# A nanobody against the glycine cleavage system H protein

The starting design was a 120-residue nanobody that sat on the bacterial glycine cleavage system H protein mainly through its CDR3 loop. All structures and binding effects described here were predicted by computation, and none was measured.

Target sequence: MNFPADLKYTKDHEWIRVEGDVAYVGITDYAQGELGEIVYVDITTEGETVAKEEVFGTIEAVKTVSDLFMPVSGEVLEVNAELEDAPELVNEDAYGKGWLIKISLTDASELEELLSAEDYQKLIAK

Starting nanobody: QVQLQESGGGLVQPGGSLRLSCAASGLIVSRYTASWYRQAPGKERELVATTRAAGGSTQYADSVKGRFTISRDNAKNTVSLQMNSLKPEDTAVYYCNLLRRSLLSAENYWGQGTQVTVSS

Modelled complex:
Amino acid sequence: MNFPADLKYTKDHEWIRVEGDVAYVGITDYAQGELGEIVYVDITTEGETVAKEEVFGTIEAVKTVSDLFMPVSGEVLEVNAELEDAPELVNEDAYGKGWLIKISLTDASELEELLSAEDYQKLIAK
Amino acid sequence: QVQLQESGGGLVQPGGSLRLSCAASGLIVSRYTASWYRQAPGKERELVATTRAAGGSTQYADSVKGRFTISRDNAKNTVSLQMNSLKPEDTAVYYCNLLRRSLLSAENYWGQGTQVTVSS
């Protein structure tokens, strides 16, 4: 499943899944496929509040290192510790076990600015 | 649409100071990694200082550590380079660079440069 309809998406290829008072954030299945094998994920913002579109970490594929941007403002509650030993979970299960951070929302109205699955599909079809 | 304008260059004696400024329009500077590069005649452009997006690390070339300071002013949407204890070898055109490297793309903007000349 490439574009789960219950998610919101950014133009920078992050997804967010809101679950009550918290949300999970990761990179899309499209992005992991285009990047290739993920070899390292570096997120040191656990416990910090990070604003929308600010950097919360970096991700390294074989040939590139990219910044990861917050889809919405929030406090980083938890970093997925499994990615230290198994960064390939981002490739294998981008919307599930490959999640990157769990956050609490500090401004839920920012969700309205994000892309639906349909709009994200239109963005990458270009 | 996006424009970067450097200012603050000029002629200064050895040991003097200058403050360079980079004003941006069409983007929000705090969302970019900001860097200053310099290029002396006949040499390749080299990194002088860089500061990652808000809350990020700051790094300097060894030749300028302790003398130069990069900083941001989010209210003015600017990045600055304070250059102290200037030496003749600091003579170069200085360029502002804003970089945003996302997962599948990069936005990379350069200013036109400002001349710094350190001479007696």
């Amino acid at each position: 499943m490439n574009f789960p309809a219950d998610l919101k998406y950014t133009k920078d290829h992050e997804w967010i899944r809101v679950e009550g008072d918290v949300a999970y954030v990761g990179i899309t299945d499209y992005a992991q496929g285009e990047l290739g094998e993920i070899v390292y994920v570096d997120i040191t913002t656990e416990g910090e509040t990070v604003a929308k579109e600010e950097v919360f970490g970096t991700i390294e594929a074989v040939k590139t290192v990219s910044d990861l941007f917050m889809p919405v403002s929030g406090e980083v509650l938890e970093v997925n510790a499994e990615l230290e030993d198994a960064p390939e979970l981002v490739n294998e299960d981008a919307y599930g076990k490959g999640w990157l951070i769990k956050i609490s929302l500090t401004d839920a109205s920012e969700l309205e600015e994000l892309l639906s699955a349909e709009d994200y599909q239109k963005l990458i079809a270009k | 649409q996006v424009q970067l304008q450097e200012s603050g260059g000029g002629l200064v004696q050895p040991g003097g100071s200058l403050r360079l400024s980079c004003a941006a329009s069409g983007l929000i500077v705090s969302r970019y990694t900001a860097s200053w590069y310099r290029q002396a005649p006949g040499k390749e452009r080299e990194l002088v200082a860089t500061t990652r997006a808000a809350g990020g690390s700051t790094q300097y070339a060894d030749s300028v550590k302790g003398r130069f300071t990069i900083s941001r002013d989010n209210a003015k949407n600017t990045v600055s380079l304070q250059m102290n204890s200037l030496k003749p070898e600091d003579t170069a055109v200085y360029y502002c660079n804003l970089l945003r490297r996302s997962l599948l793309s990069a936005e990379n903007y350069w200013g036109q440069g400002t001349q710094v000349t350190v001479s007696s």

Numbering is sequential along each chain and follows no antibody scheme. Nanobody residues 100 to 104, in CDR3, ran along the target strand from Ser66 to Phe69 and reached the helical residues between Tyr30 and Leu35. Arg31 in CDR1 and Arg52 in CDR2 formed salt bridges with target Glu53 and Asp67, respectively. Every mutation was in the nanobody, and each mutant was built on and compared with the baseline, the best design up to that point.

## CDR3 and the neighbouring CDR2 loop

The first mutant changed alanine 53 to leucine and leucine 104 to methionine. Ala53 had grazed target Glu54 and Val55, while Leu104 had rested against target His13, Tyr30, Ala31, Glu34 and Leu35. The mutant showed reduced predicted binding and was set aside. Leu53 reached target Thr45 and Val55, but Met104 kept only Glu34. Unbranched methionine may have fitted the helix surface less well than leucine.

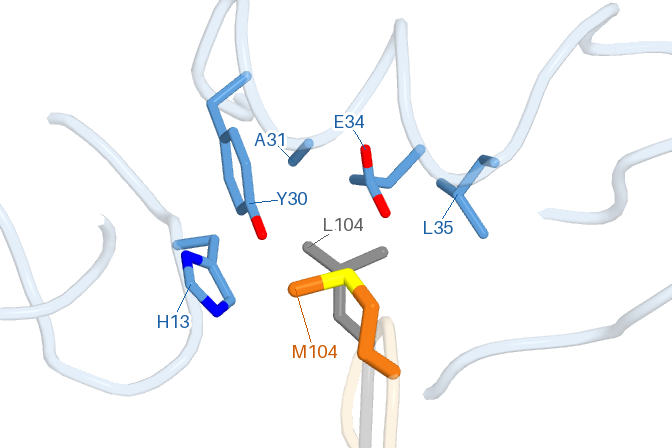
Leucine 104 to methionine beside target His13, Tyr30, Glu34 and Leu35, with the old side chain gray, the new one orange and target residues blue. Here and below, any dashes link polar atoms that lie close in one sampled model; the text goes by what most predictions agree on, which may be fewer bonds.

Arginine 101 to asparagine was paired with leucine 103 to threonine. Arg101 had made a backbone-to-backbone hydrogen bond with target Asp67. Leu103 had nestled among target His13, Ile27 and Leu68, with a backbone hydrogen bond to Ser66. The pair was flagged as far looser than the baseline in the prediction. No reliable bound structure emerged, although small, polar threonine plausibly underfilled a largely hydrophobic site.

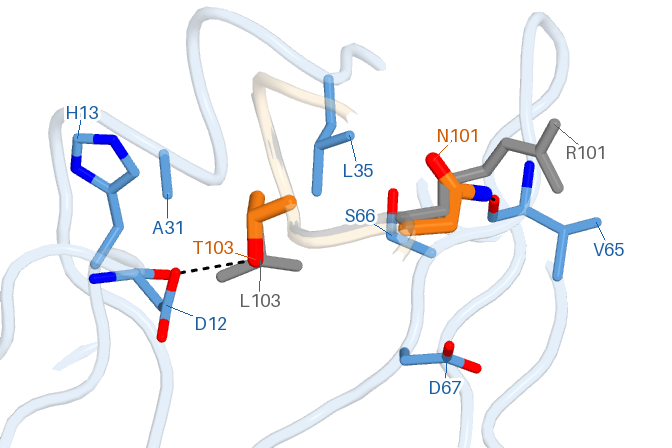
Leucine 103 to threonine and arginine 101 to asparagine, with target His13, Ser66 and Asp67.

Next came alanine 54 to valine, arginine 101 to tyrosine and leucine 104 to phenylalanine. The old residues had, respectively, brushed target Glu54, bonded to the Asp67 backbone and covered the helix. Modelled binding was much poorer. The nanobody could not be placed with confidence, so no particular contact explained the loss.

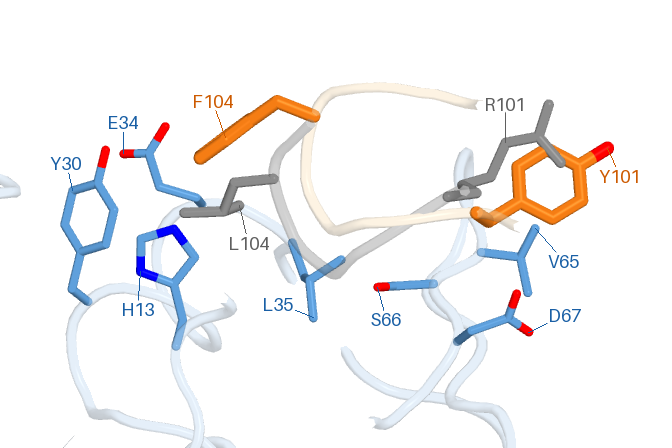
Leucine 104 to phenylalanine and arginine 101 to tyrosine, near target Tyr30, Glu34 and Asp67.

Arginine 100 to tryptophan was combined with serine 102 to tyrosine. Arg100 had formed a salt bridge with target Asp12 and leaned on Phe69; Ser102 had touched both and made a backbone hydrogen bond to target Ser66. Introducing the pair sharply decreased predicted affinity and left the binding mode uncertain. Lost charge pairing and crowding by the rings were both possible causes.

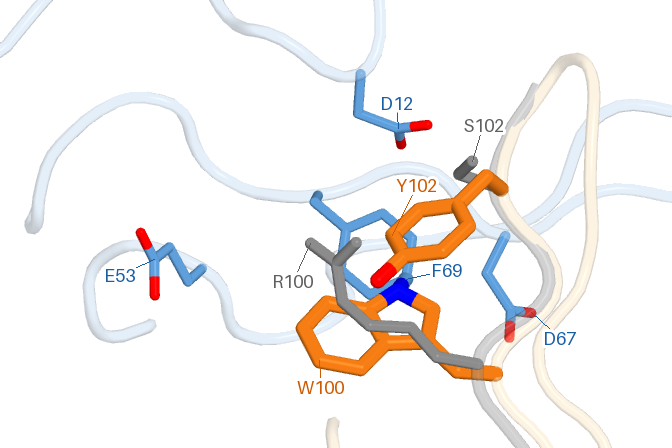
Serine 102 to tyrosine and arginine 100 to tryptophan, with target Asp12, Asp67 and Phe69.

Another mutant carried alanine 54 to leucine, serine 102 to arginine and leucine 104 to phenylalanine. These sites had lain by target Glu54, by Asp12 and Phe69, and on the helix, respectively. In the model, the combination appeared to compromise binding. Arg102 paired with target Asp12, but the nanobody shifted and its Arg52 and Arg100 lost their salt bridges. Phe104 kept only target Tyr30 and Glu34, and Leu54 merely skimmed Glu54. The bulkier CDR3 probably no longer seated as before.

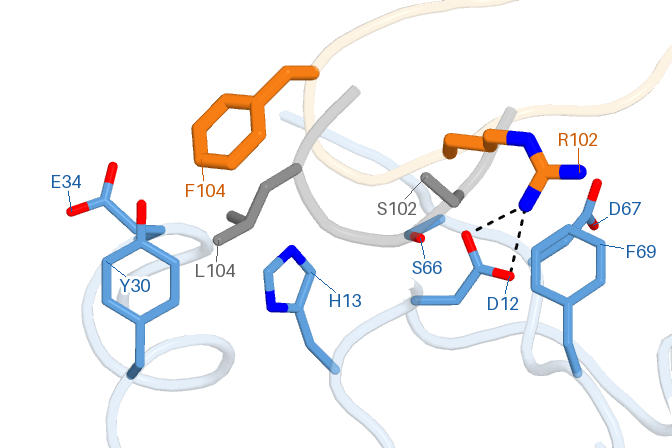
Leucine 104 to phenylalanine and serine 102 to arginine, with target Asp12, Tyr30, Glu34 and Phe69.

## Along the target strands

Alanine 34 to glycine came with arginine 101 to glutamine. Ala34 had made no lasting target contact, and Arg101 had bonded to target Asp67 through its backbone. The mutant showed improved predicted binding and became the baseline. Gln101 preserved that bond and also lay against target Ser66, while Gly34 stayed out of contact. Nanobody Arg31 gained a salt bridge to target Glu54, and nanobody Ala54 settled on target Val55. The loops may have seated better, though neither mutation could be credited alone.

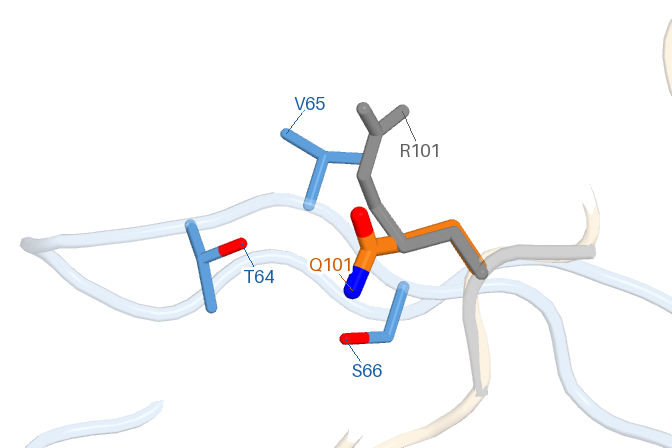
Arginine 101 to glutamine beside target Thr64, Val65 and Ser66.

Alanine 54 to leucine was then paired with serine 102 to alanine. Ala54 had touched target Val55, and Ser102 had met Asp12, Phe69 and Ser66. The pair was flagged as tighter in the prediction and was carried forward as the baseline. Leu54 spread across target Thr45, Val55, Phe56 and Gly57. Ala102 kept target Asp12 and the backbone bond to Ser66 but gave up Phe69, and Gln101 eased away from Ser66. The added hydrophobic coverage likely helped, apparently only with CDR3 well seated, since Leu54 had made little contact in the earlier, shifted complex.

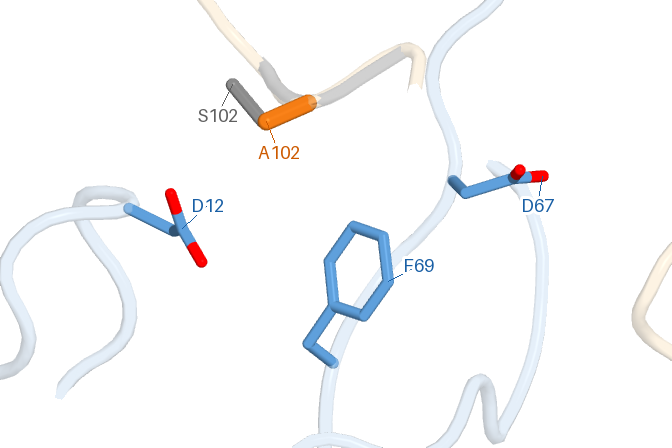
Serine 102 to alanine beside target Asp12, Asp67 and Phe69.

## The CDR3 leucines and the flanking arginines

Arginine 52 to phenylalanine accompanied leucine 103 to tryptophan. Arg52 had paired with target Asp67, and Leu103 had sat among His13, Ile27 and Leu68. Computed binding was far poorer, with no dependable placement. Tryptophan may have been too large for that pocket, and phenylalanine could not supply a salt bridge.

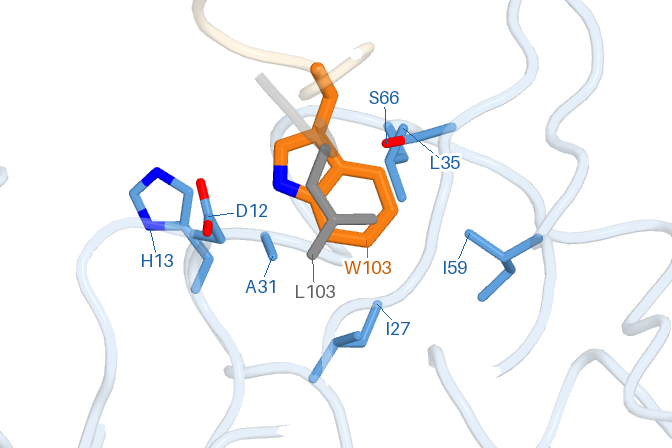
Leucine 103 to tryptophan among target His13, Ile27, Leu35 and Ile59.

The next mutant combined arginine 100 to asparagine, alanine 102 to lysine and leucine 103 to tyrosine. Arg100 and Ala102 had both contacted target Asp12, and Leu103 had occupied the pocket by target Ile27. Introducing these mutations greatly decreased expected affinity. The complex was unresolved, but lysine and tyrosine could have overfilled the space as the Arg100 salt bridge was removed.

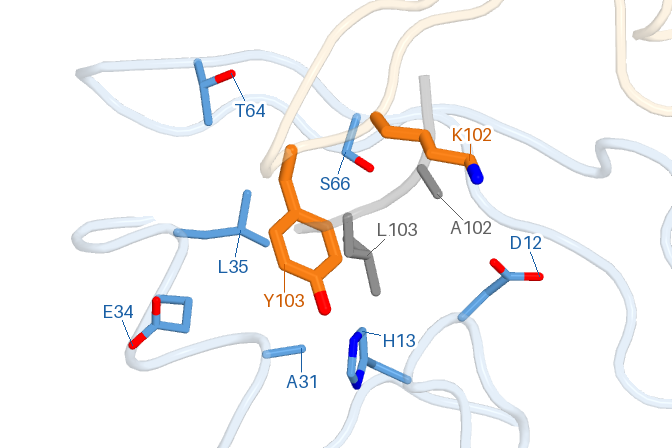
Leucine 103 to tyrosine and alanine 102 to lysine, with target Asp12, His13 and Ser66.

Arginine 100 to tyrosine was tried with leucine 104 to threonine. Arg100 had engaged target Asp12 and Phe69, and Leu104 had covered His13 and the helix. In the model, the pair appeared to compromise binding severely, and no trustworthy arrangement was found. Giving up both a charge pair and hydrophobic surface was a reasonable explanation.

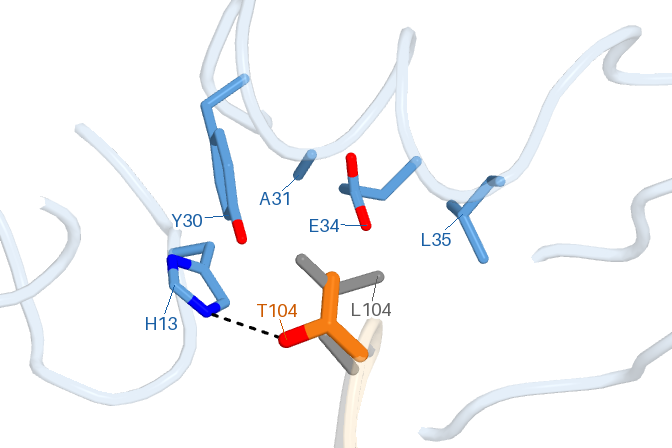
Leucine 104 to threonine against target His13, Tyr30, Ala31, Glu34 and Leu35.

Arginine 31 to glycine, threonine 33 to valine and leucine 103 to valine followed. Arg31 had bridged to target Glu53 and Glu54, Thr33 had lacked a steady partner, and Leu103 had filled the pocket. The mutant showed greatly reduced predicted binding. Gly31 and Val33 made only glancing contacts. Val103 touched target His13 and Leu35 but no longer Ile27 or Leu68, and both it and Ala102 lost their backbone bonds to target Ser66. Shallower packing and the missing salt bridges probably both contributed.

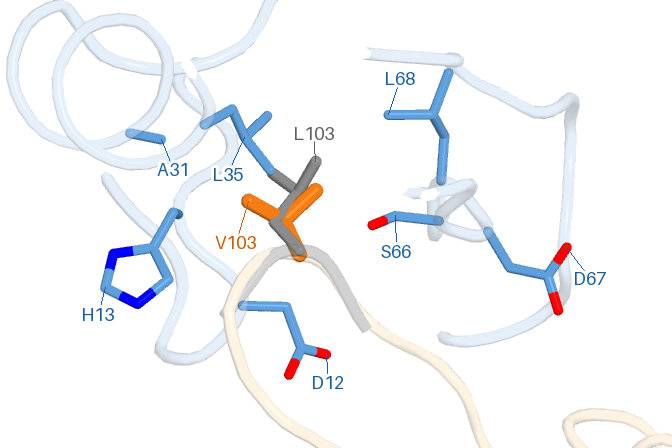
Leucine 103 to valine, with target His13, Leu35, Ser66 and Leu68.

Serine 30 to asparagine was combined with glutamine 101 to leucine and alanine 102 to threonine. The old residues had hydrogen-bonded to target Glu54, Asp67 and Ser66, respectively. The mutant was flagged as looser than the baseline in the prediction. Those bonds all survived and Thr102 added target Phe69, but nanobody Leu103 lost contact with target Leu68. Branched threonine may have nudged its neighbour out of position.

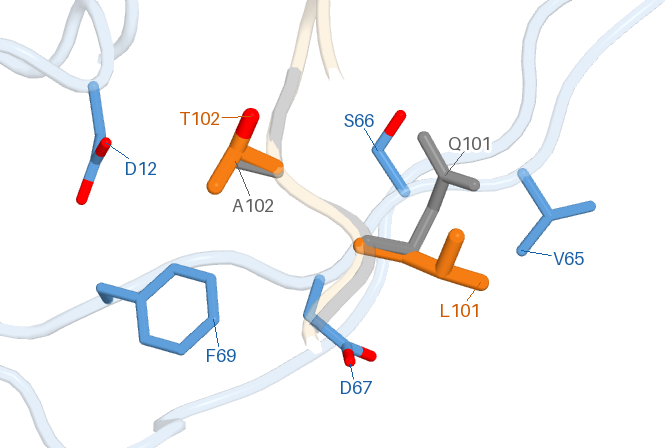
Alanine 102 to threonine and glutamine 101 to leucine, with target Asp12, Ser66, Asp67 and Phe69.

Arginine 52 to isoleucine, leucine 103 to phenylalanine and leucine 104 to alanine changed the residues facing target Asp67, the pocket and the helix. Modelled binding was much poorer, and the geometry was too uncertain to read. A lost salt bridge, a rigid ring in the pocket and reduced helix coverage could each have mattered.

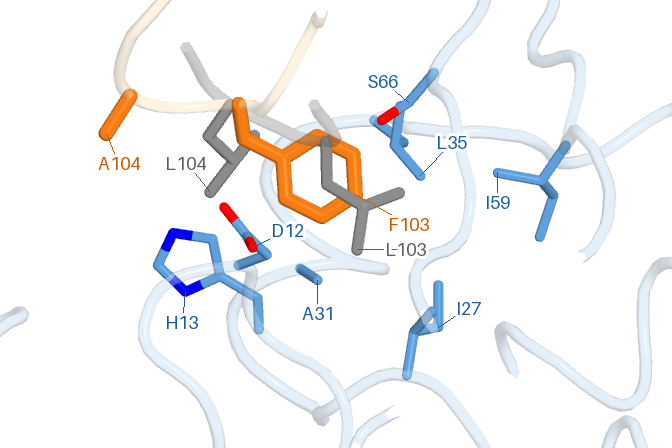
Leucine 103 to phenylalanine and leucine 104 to alanine, near target His13, Ile27, Ala31 and Leu35.

Arginine 31 to tyrosine came with alanine 102 to asparagine and leucine 103 to histidine. Arg31 had paired with target Glu53 and Glu54, Ala102 had touched Asp12, and Leu103 had reached Ile27 and Leu68. Introducing the set steeply decreased predicted affinity, with no credible docking. Polar histidine likely suited the pocket poorly, and tyrosine offered the glutamates no positive charge.

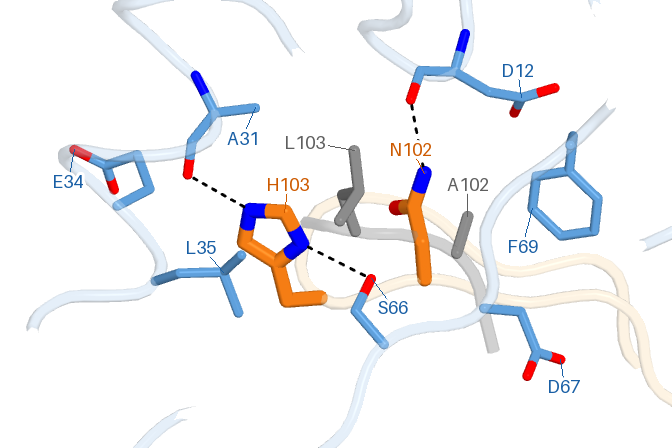
Leucine 103 to histidine and alanine 102 to asparagine, with target Asp12, Leu35, Ser66 and Phe69.

## CDR1 and the acidic target loop

Serine 30 to aspartate was paired with leucine 103 to phenylalanine. Ser30 had hydrogen-bonded to target Glu54, and Leu103 had lain in the pocket. In the model, the pair appeared to weaken binding drastically. No firm structure resulted, so repulsion between the acids and a poor fit of the ring remained inferences.

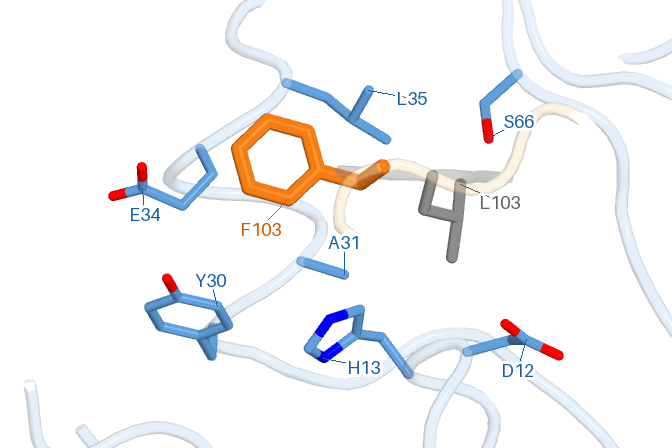
Leucine 103 to phenylalanine beside target His13, Ala31, Leu35 and Ser66.

Isoleucine 28 to threonine, valine 29 to isoleucine and threonine 33 to asparagine were made together. Ile28 had grazed target Glu54, and the others had made no persistent contact. The mutant showed improved predicted binding and became the baseline. Thr28 still only brushed target Glu54, Ile29 stayed clear, and Asn33 just reached target Asp67. These contacts did not explain the gain.

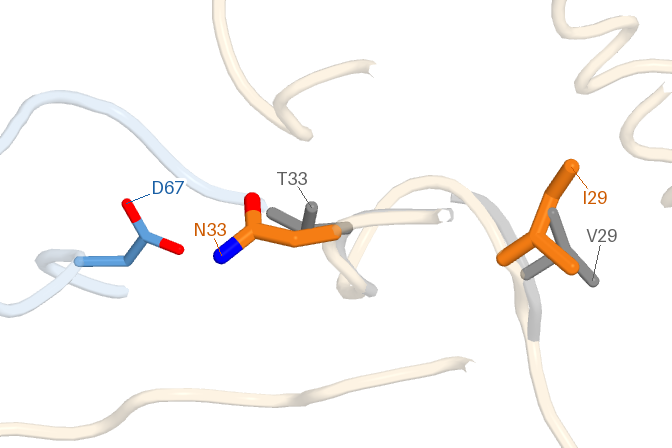
Threonine 33 to asparagine and valine 29 to isoleucine, with target Asp67.

Threonine 28 to aspartate was combined with isoleucine 29 to serine. Of the old residues, only Thr28 had touched the target, lightly, at Glu54. The pair was flagged as looser in the prediction and was dropped. Neither new residue held a contact, and nanobody Ser30 and Arg31 both lost their bonds to target Glu54. Charge repulsion, or loss of hydrophobic support within CDR1, may have displaced the loop.

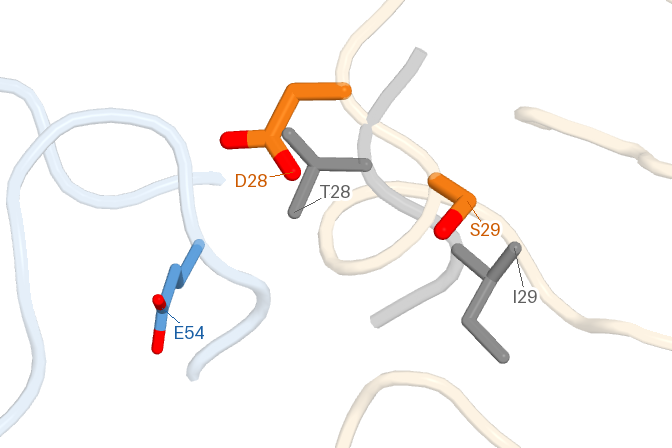
Threonine 28 to aspartate and isoleucine 29 to serine, with target Glu54.

## The whole interface

The best design carried isoleucine 28 to threonine, valine 29 to isoleucine, threonine 33 to asparagine, alanine 34 to glycine, alanine 54 to leucine, arginine 101 to glutamine and serine 102 to alanine. It was predicted to bind far better than the start, with a confidently modelled interface.

Final nanobody: QVQLQESGGGLVQPGGSLRLSCAASGLTISRYNGSWYRQAPGKERELVATTRALGGSTQYADSVKGRFTISRDNAKNTVSLQMNSLKPEDTAVYYCNLLRQALLSAENYWGQGTQVTVSS

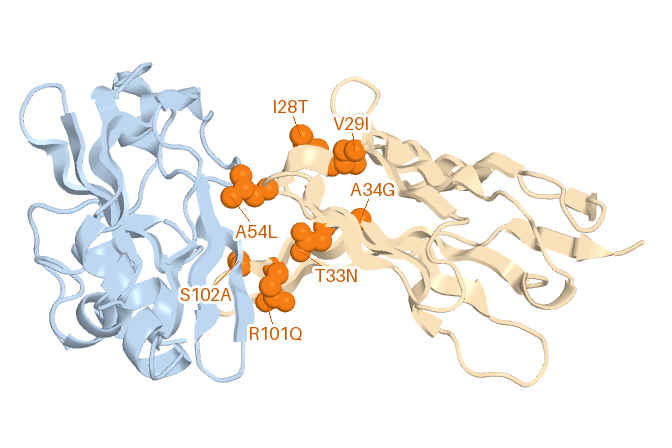
The final complex, with the target pale blue, the nanobody pale orange and side chains that differ from the start as orange spheres.

The predictions favored an interface built on CDR3, with Leu103 against target His13, Ile27 and Leu68, and Leu104 on the target helix. Every mutant that replaced either leucine fared worse, although each carried other mutations too. Nanobody positions 101 to 103 supplied backbone hydrogen bonds to target Ser66 and Asp67, with glutamine at 101 and a small residue at 102 in the preferred designs.

Around that core, the predictions favored arginines facing target acids: Arg31 with Glu53 and Glu54, Arg52 with Asp67, and Arg100 with Asp12, despite the like charge of target Lys11 nearby. The best design also had Ser30 hydrogen-bonded to target Glu54 and hydrophobic Leu54 over target Val55 and Gly57. The changes to avoid, as far as these combined mutations could show, were aromatic, smaller or polar replacements for the CDR3 leucines, anything larger than serine at 102, removal of the paired arginines, and aspartate in CDR1 near the target's acidic loop.